Q: The target is a DUF3783 domain-containing protein from Clostridium: MIGLNRKVLLVYGFNEEEKSILKKLVIENKIPSFKCIDKSMATNSLECILCDVDNSKYYGELPEEKVVLFNSCKDKEVTKAISTIKENISMDVIFAMVTETSVKWSFKELLEHLIEEREWFKNNSK

The starting antibody Fv, numbered sequentially along each chain, is: VH: EVQLQESGPSLVKPSQTLSLTCSVTGDSIEDDQWNWIRKFPGNKLEYMGYILNPEMIGYNPSLESRISITRDTSKNQYYLQLNSVTTEDTATYFCARTYDYEILDYWGQGTTLTVSS VL: QAVVTQESALTTSPGETVTLTCRSSTGAITDRNLANWVQEKPDHLFTGLIGGTSNRVPGVPARFSGSLIGDKAALTITGAQTEDEAIYFCALRFRYLWVFGGGTKLTVL

This is the structural model for those sequences.
């Protein structure tokens, strides 16, 4: 798929003010551009989302979490994007890498997985 | 071919800080995930922690108060620091790579540390 | 803390098919746990065999395969060879952290 090598952030759970700030940070801090994932895209695979293919609409519920997924980003770009978002938008963001395995999952599946991993960590870190 | 090599002291006294180095060839430590694992006498493995980049570092909760993992990309090395060691930290220490954040494929040969007064 | 459980020891013979299993105390193992299988040979020679449940590391013999069987991850050696005598560890991924099982000592007689 052509989009699998696309350098982009996939972002979910940011409100309109936060997205506006993020657009400014892309330009001013030279972090990679982003594509928003909204709830209606939840049943599409990350692969489809990266290729701008919308195969289905989702009408159900999704958790209200802030998520940033890195696709094909370099180490310095990832590091800078994380620090910039934490400093200017929110400290409460799930950051993860898109992989050859997870790119085939739907966003809903990935989001549920990321939350399960966080809850596991919270339950086993006390 | 990716190769990992641990180096550091073989003997450390209780209450001291253990410092180990992993030297990586055949891959850049700016790519993939870089881990520390130890094997105790009695053959039990314990995962210690990882570094992906300066903003994405994580530790085994049991070690979180004592452990630090850092890197130096100019030397293609990453490091383990374990504070306030006791005899229970006697183990063989390994560095290892997680490829594409999913596959734990290449390991170093290990370096044995004894904690003894 | 999650406990990952494996058989402590298994015995097989050359040419036989043997399956090692891996179970998590936190629930059923799925593809999302990214089960890995790692081989330890003497002394301290660790080699990754399988990652992402079923993806064979390049250079690993085709007789090694990974799968899910019910609630468990499984490593199957189809046509075991004497050099397969080793300790096999299962590893499950939780937020980039790995949790190892206790290891299975495979004897090939």
């Amino acid at each position: 798929m052509i989009g699998l090598n696309r350098k982009v952030l996939l972002v979910y759970g940011f409100n309109e003010e936060e997205k506006s700030i993020l657009k400014k940070l892309v330009i001013e801090n030279k972090i990679p551009s982003f594509k928003c994932i909204d709830k209606s895209m939840a049943t599409n695979s990350l692969e489809c989302i990266l290729c701008d293919v919308d195969n289905s609409k989702y009408y159900g519920e999704l958790p209200e979490e802030k998520v940033v997924l890195f696709n094909s980003c370099k180490d310095k770009e990832v590091t800078k994007a994380i620090s910039t978002i934490k400093e200017n938008i929110s400290m409460d963001v799930i950051f993860a890498m898109v992989t050859e395995t997870s790119v085939k999952w739907s966003f809903k599946e990935l989001l549920e997985h990321l939350i399960e991993e966080r809850e596991w960590f919270k339950n086993n870190s006390k | 071919e990716v190769q990992l090599q641990e180096s550091g002291p073989s003997l450390v006294k209780p209450s001291q800080t253990l410092s180990l180095t992993c030297s990586v060839t055949g891959d850049s430590i700016e790519d993939d995930q870089w881990n520390w694992i130890r094997k105790f006498p009695g053959n039990k493995l314990e995962y210690m922690g990882y570094i992906l980049n300066p903003e994405m570092i994580g530790y085994n909760p049991s070690l979180e108060s004592r452990i630090s993992i850092t890197r130096d990309t100019s030397k293609n090395q990453y490091y383990l620091q374990l504070n306030s060691v006791t005899t229970e930290d006697t183990a063989t220490y390994f560095c290892a790579r997680t490829y594409d954040y999913e596959i734990l494929d290449y390991w170093g040969q290990g370096t044995t540390l004894t904690v003894s007064s | 803390q999650a406990v990952v459980t494996q058989e402590s020891a298994l015995t097989t013979s050359p040419g036989e098919t043997v399956t090692l299993t891996c179970r998590s105390s936190t629930g059923a193992i799925t593809d999302r746990n990214l089960a890995n299988w790692v081989q330890e040979k003497p002394d301290h020679l660790f080699t990754g065999l399988i990652g992402g449940t079923s993806n064979r590391v390049p250079g690993v013999p085709a007789r090694f395969s990974g799968s899910l069987i019910g609630d468990k991850a499984a490593l199957t050696i189809t046509g075991a060879q004497t050099e397969d005598e080793a300790i096999y560890f299962c590893a499950l991924r939780f937020r980039y952290l790995w949790v190892f099982g206790g290891g299975t000592k495979l004897t090939v007689l």

A: All structures and binding outcomes here are computed predictions, not laboratory measurements.

Q: The first mutant is heavy-chain Y101S with light-chain R93Q. The tyrosine rests on target M97 and T99, and the arginine forms a salt bridge with target E117. What would you expect this to do to binding?

A: Probably nothing, so the starting design stays. Both new residues only graze those partners, while heavy-chain E102 gains a hydrogen bond to the backbone of target T101, which may offset the losses.

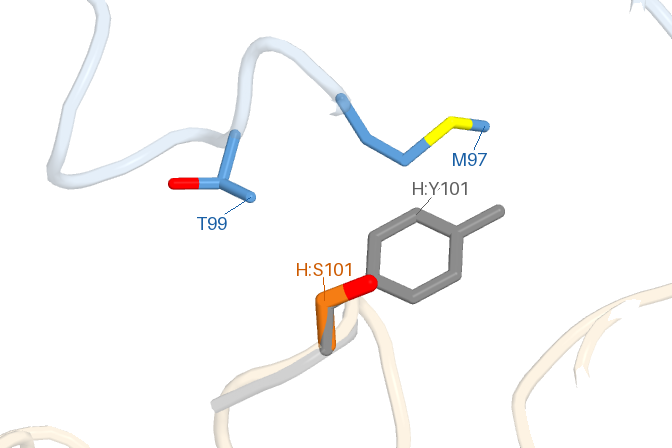
Heavy-chain Y101S beside target M97 and T99, with the old side chain gray, the new one orange and target residues blue. In every panel, a dashed line is a polar contact in that particular model; the discussion ignores those that don't recur across predictions.

Q: Heavy-chain E102 hydrogen-bonds to target T99 and T101, and light-chain L97 lies against target F121. How would you classify heavy-chain E102F with light-chain L97N?

A: Strongly affinity-reducing, by prediction. No reliable binding pose emerges. Phenylalanine cannot make glutamate's hydrogen bonds, and asparagine is a poor substitute for a greasy contact, so either could be responsible.

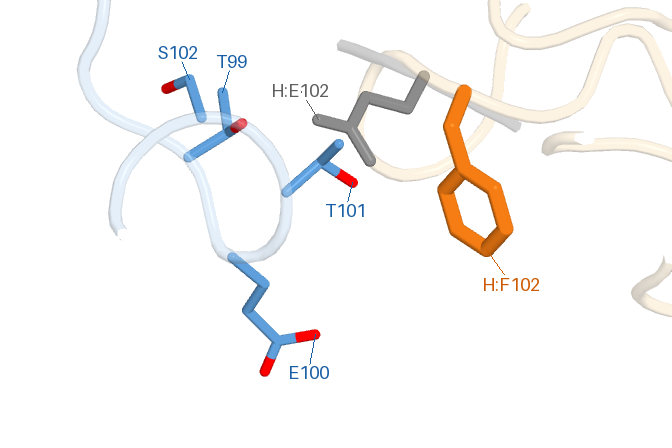
Heavy-chain E102F with target T99, E100, T101 and S102.

Q: Heavy-chain D100 hydrogen-bonds to the backbone of target E100, close to that residue's negative charge. Should I worry about D100N?

A: No, it should enhance binding, and this becomes the best design so far. The asparagine only brushes target T99 and E100. Light-chain R32 also loses a hydrogen bond to target H113, and light-chain R93 its salt bridge. Removing the repulsion between two acids probably outweighs all that.

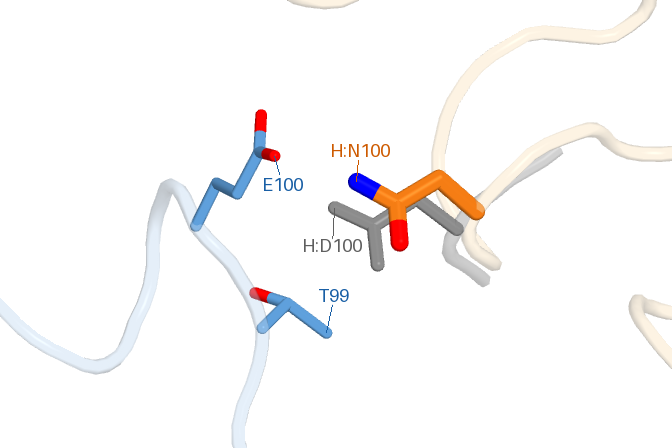
Heavy-chain D100N beside target T99 and E100.

Q: Would heavy-chain E102D, shortening the acid that bonds to target T99 and T101, be preferred over the best design so far?

A: No, neither is predicted to bind better, so glutamate stays. Aspartate keeps a hydrogen bond to target T101 but not T99, suggesting that the latter is dispensable.

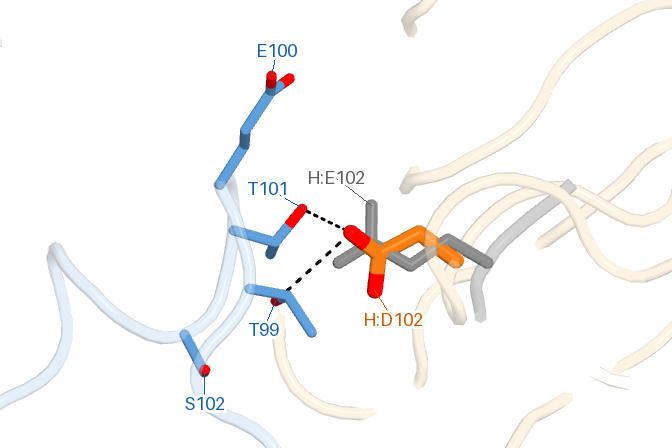
Heavy-chain E102D with target T99, E100, T101 and S102.

Q: Heavy-chain Y101 contacts target M97 and T99, and light-chain F94 leans on target W120. What do you expect from heavy-chain Y101L with light-chain F94L?

A: Probably much weaker binding. Both leucines keep those partners, and the light-chain one also reaches target E117, while light-chain R95 loses contact with target F121. These modest changes do not explain so large a drop.

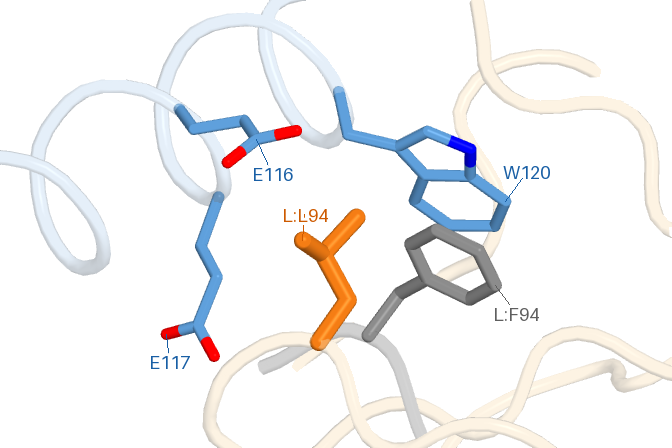
Light-chain F94L with target E116, E117 and W120.

Q: Light-chain R32 touches target W105 and pairs with target E109, while light-chain R93 now just skims target E117. How would you classify light-chain R32W/R93K?

A: Affinity-reducing, as modelled. The tryptophan spreads over target W105, L110, H113, L114 and E117, hydrogen-bonding to the last, and the lysine stays peripheral. But the salt bridge to target E109 disappears, and heavy-chain E102 comes near the charge of target E100 as it bonds to that backbone. The electrostatic cost may exceed the packing gain.

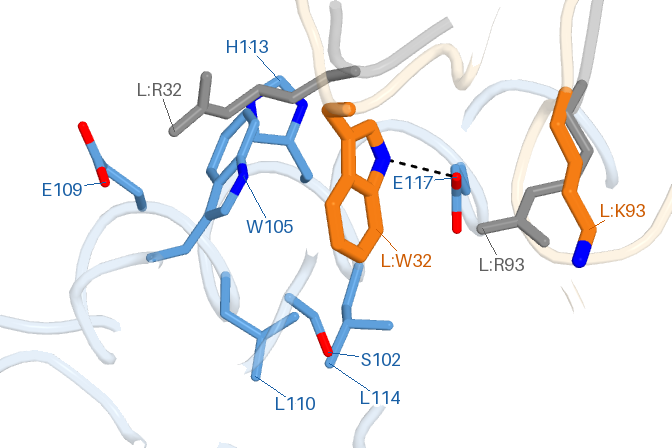
Light-chain R32W/R93K with target residues including W105, E109, H113 and E117.

Q: Should I be concerned about heavy-chain Y101I with light-chain F94L? That replaces the ring on target M97 and T99 and the ring on target W120.

A: Yes, binding is predicted to worsen greatly. Those contacts persist, light-chain L94 adds target E117, and heavy-chain M56 gains target A96 and M97. Heavy-chain E55 loses target S83, and light-chain R95 again loses target F121. Suspicion falls on the recurring F94L, though a branched aliphatic residue at heavy-chain 101 could also be the problem.

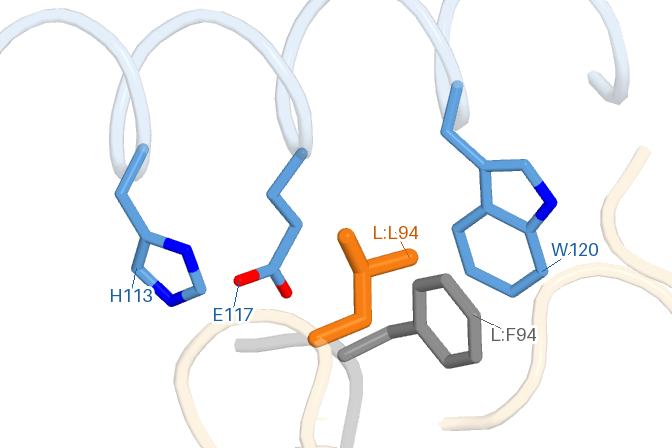
Light-chain F94L with target H113, E117 and W120.

Q: Light-chain R93 hardly reaches target E117, whereas light-chain Y96 hydrogen-bonds to the backbone of target M97. Would light-chain R93D/Y96R be preferred?

A: No, the best design so far is predicted to bind far better. The aspartate finds no lasting partner, and the arginine only grazes target E117. The bond to target M97 is gone, as is the one from the light-chain R95 backbone to target E117. The tyrosine may hold this loop in place, although an acid placed near target E117 could hurt too.

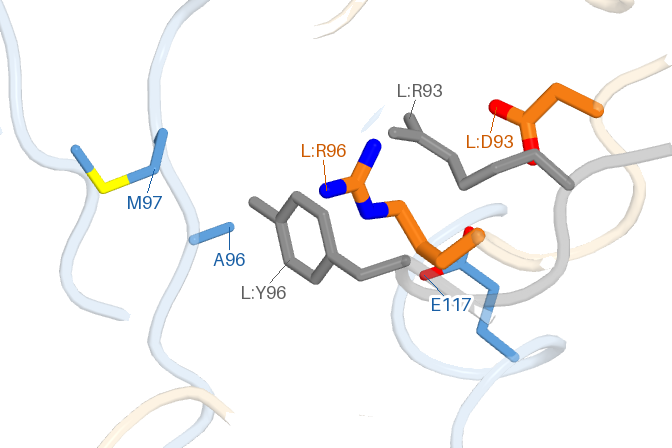
Light-chain R93D/Y96R with target A96, M97 and E117.

Q: What might light-chain F94D/Y96V do, given that the phenylalanine sits on target W120 and the tyrosine bonds to target M97?

A: Probably weaken binding severely. The complex has no dependable pose from which to read contacts. Plausibly, a charge is unwelcome against the target tryptophan, and valine has no hydroxyl to replace the tyrosine's.

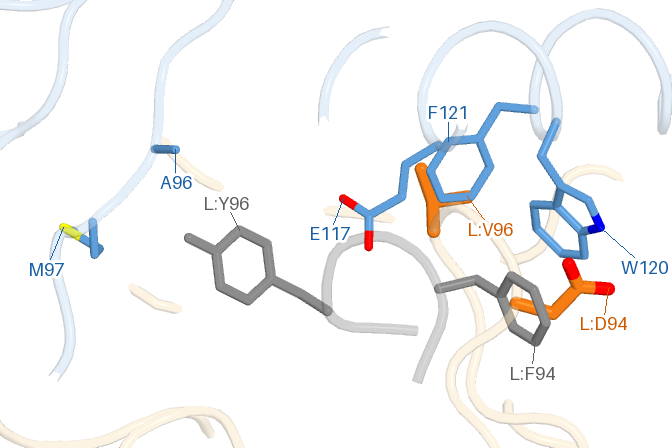
Light-chain F94D/Y96V laid onto the earlier design's pose, with target A96, M97, E117, W120 and F121.

Q: Heavy-chain P54 rests against target T79, and light-chain R93 lies at the fringe of target E117. How would you classify heavy-chain P54A with light-chain R93Q?

A: Affinity-enhancing in the prediction, so both are carried forward with heavy-chain D100N. Each new residue touches the old partner only lightly, and nothing in the contacts explains the gain or shows which mutation supplies it.

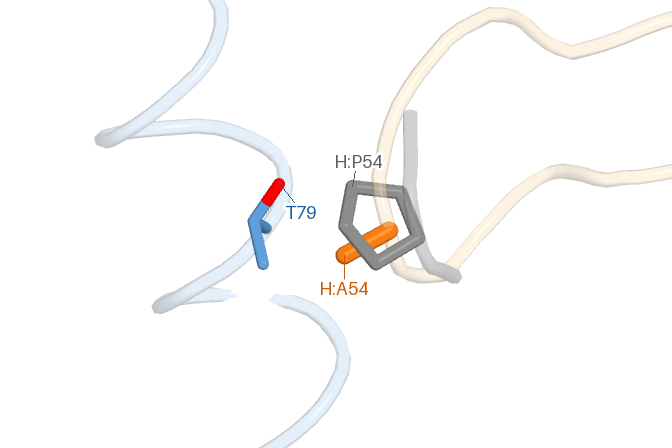
Heavy-chain P54A beside target T79.

Q: Heavy-chain Y101 still covers target M97 and T99. Light-chain R95 bonds to the backbone of target F95 and lies against target E117, bonding to it through its own backbone. Is heavy-chain Y101F with light-chain R95Y cause for worry?

A: Yes, binding is expected to worsen. All those contacts survive, and the new tyrosine adds target L114, so the contacts give no clear reason. Losing a positive charge near target E117 may matter, as may losing the heavy-chain hydroxyl.

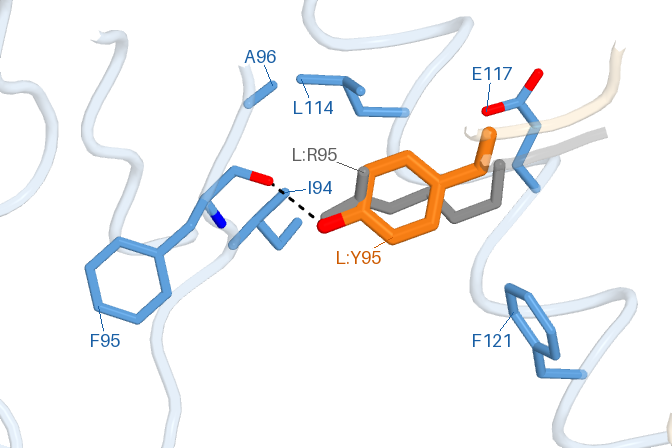
Light-chain R95Y with target residues including F95, L114 and E117.

Q: Would heavy-chain Y101T/E102R be preferred? It changes both the ring on target M97 and T99 and the acid bonded to target T99 and T101.

A: No, the best design so far should bind better. The threonine keeps only target T99, while the arginine forms a salt bridge with target E100 and a hydrogen bond to target T101. Heavy-chain L52 and N53 pick up target M97 and D75 respectively, but light-chain R95 loses its bond to target F95. The new charge pair may come at the price of a poorer fit elsewhere.

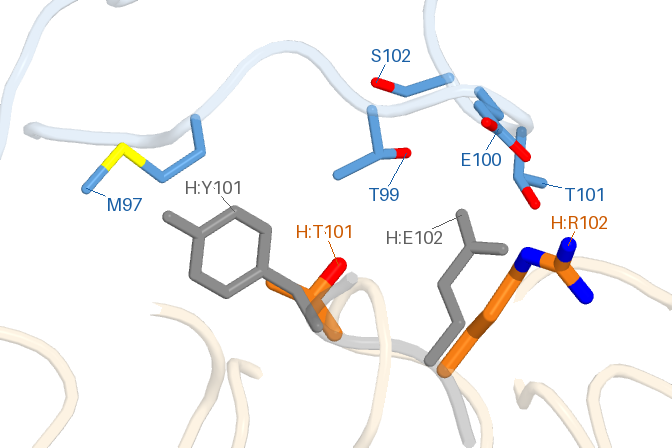
Heavy-chain Y101T/E102R with target M97, T99, E100, T101 and S102.

Q: Heavy-chain Y59 makes glancing contact with target F121. What would Y59S do to binding, if anything?

A: Probably nothing, and the tyrosine is kept. Serine makes no consistent target contact, which suggests that the original touch contributes little.

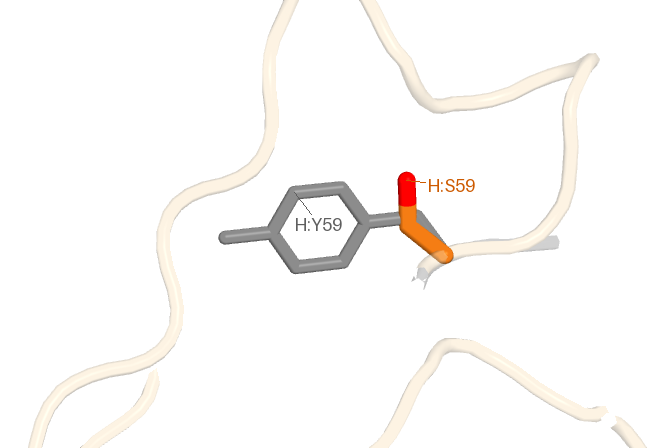
Heavy-chain Y59S, with no target residue close enough to draw.

Q: Light-chain T26 just reaches target W120, and light-chain F94 sits against it. How would you classify light-chain T26L/F94V?

A: Affinity-enhancing, as computed, making this the best design so far. Both new side chains pack against target W120, the valine also meets target E117, and light-chain R32 gains packing on target E109. Flanking the tryptophan with two hydrophobic groups plausibly helps, though neither mutation can be credited alone.

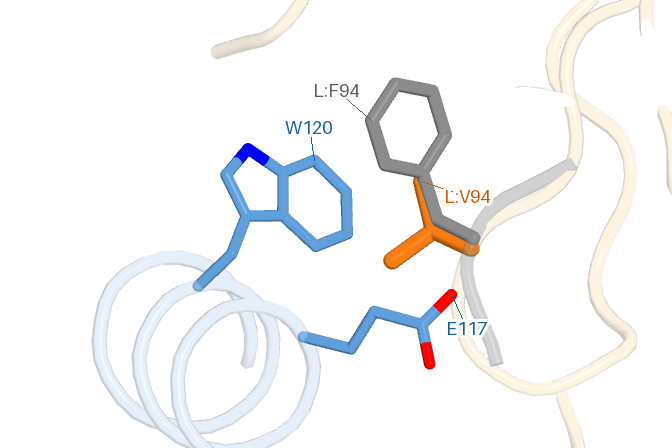
Light-chain F94V beside target E117 and W120.

Q: Heavy-chain E55 lies along target T79, I82 and S83 and forms a salt bridge with target K86. Heavy-chain N100 brushes target T99 and E100. Should heavy-chain E55R/N100D worry me?

A: Yes, predicted binding falls sharply. The arginine retains target T79 and I82 and hydrogen-bonds to target S83, but faces the positive target K86. The aspartate puts an acid back beside target E100. Repulsion at both sites is the likely cause.

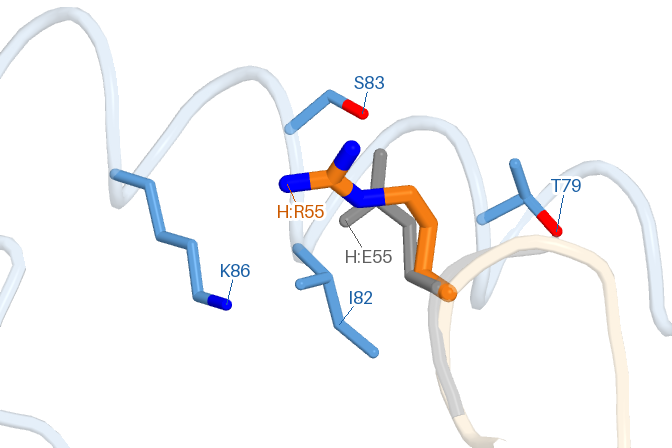
Heavy-chain E55R with target T79, I82, S83 and K86.

Q: Light-chain V94 contacts target E117 and W120, and light-chain Y96 bonds to the backbone of target M97. Would light-chain V94L/Y96L be preferred?

A: No, the best design so far is modelled to bind much better. Light-chain L94 keeps both partners, but L96 loses the backbone bond and only skims target E117. Light-chain R32 trades target E109 for E116, and light-chain A2 leaves target W120. New links from light-chain R95 to target E117 and heavy-chain N100 to target E100 apparently cannot compensate. Both leucine at 94 and loss of the tyrosine recur from earlier setbacks, so either may contribute.

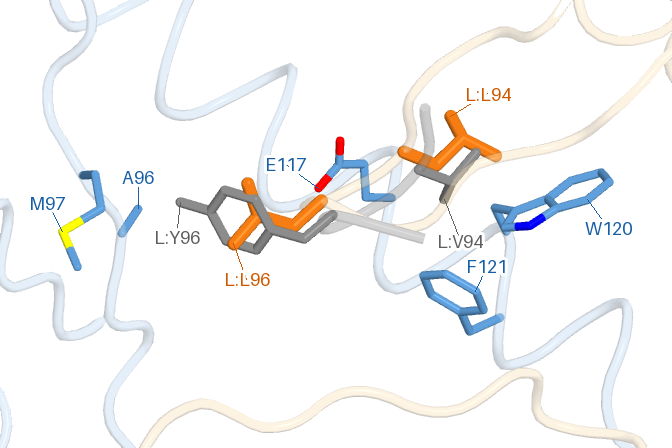
Light-chain V94L/Y96L with target A96, M97, E117, W120 and F121.

Q: Which design is best overall?

A: The one with heavy-chain P54A/D100N and light-chain T26L/R93Q/F94V. It has a confidently modelled interface and is predicted to bind far better than the start: VH: EVQLQESGPSLVKPSQTLSLTCSVTGDSIEDDQWNWIRKFPGNKLEYMGYILNAEMIGYNPSLESRISITRDTSKNQYYLQLNSVTTEDTATYFCARTYNYEILDYWGQGTTLTVSS VL: QAVVTQESALTTSPGETVTLTCRSSLGAITDRNLANWVQEKPDHLFTGLIGGTSNRVPGVPARFSGSLIGDKAALTITGAQTEDEAIYFCALQVRYLWVFGGGTKLTVL

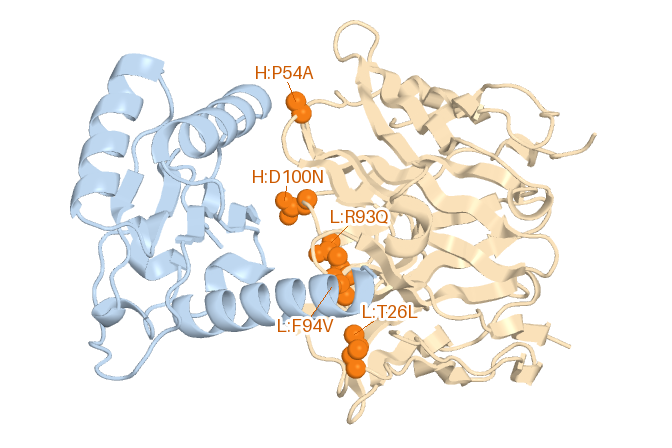
The whole final complex, with the target pale blue, the binder pale orange and side chains that differ from the start as orange spheres.

Q: What does this target want from a binder?

A: The predictions favor matched charges. The clearest case is neutral asparagine over aspartate at heavy-chain 100, beside target E100. The best design also keeps heavy-chain E55 opposite target K86, heavy-chain R71 opposite target D75 and light-chain R32 opposite target E109.

They also favor hydrophobic cover for target W120 and F121, from light-chain L26, V94 and L97, and hydrogen bonds to the target strand's backbone at F95 and M97, from light-chain R95 and Y96. Heavy-chain 102 accepts either acid for bonding to target T101, and no mutant replacing heavy-chain Y101 comes out ahead.

They argue against like charges facing each other, replacing light-chain Y96, and leucine at light-chain 94, though those last two warnings rest on paired mutations. Extra contacts alone do not ensure better predicted binding, especially when an existing salt bridge or backbone hydrogen bond is lost.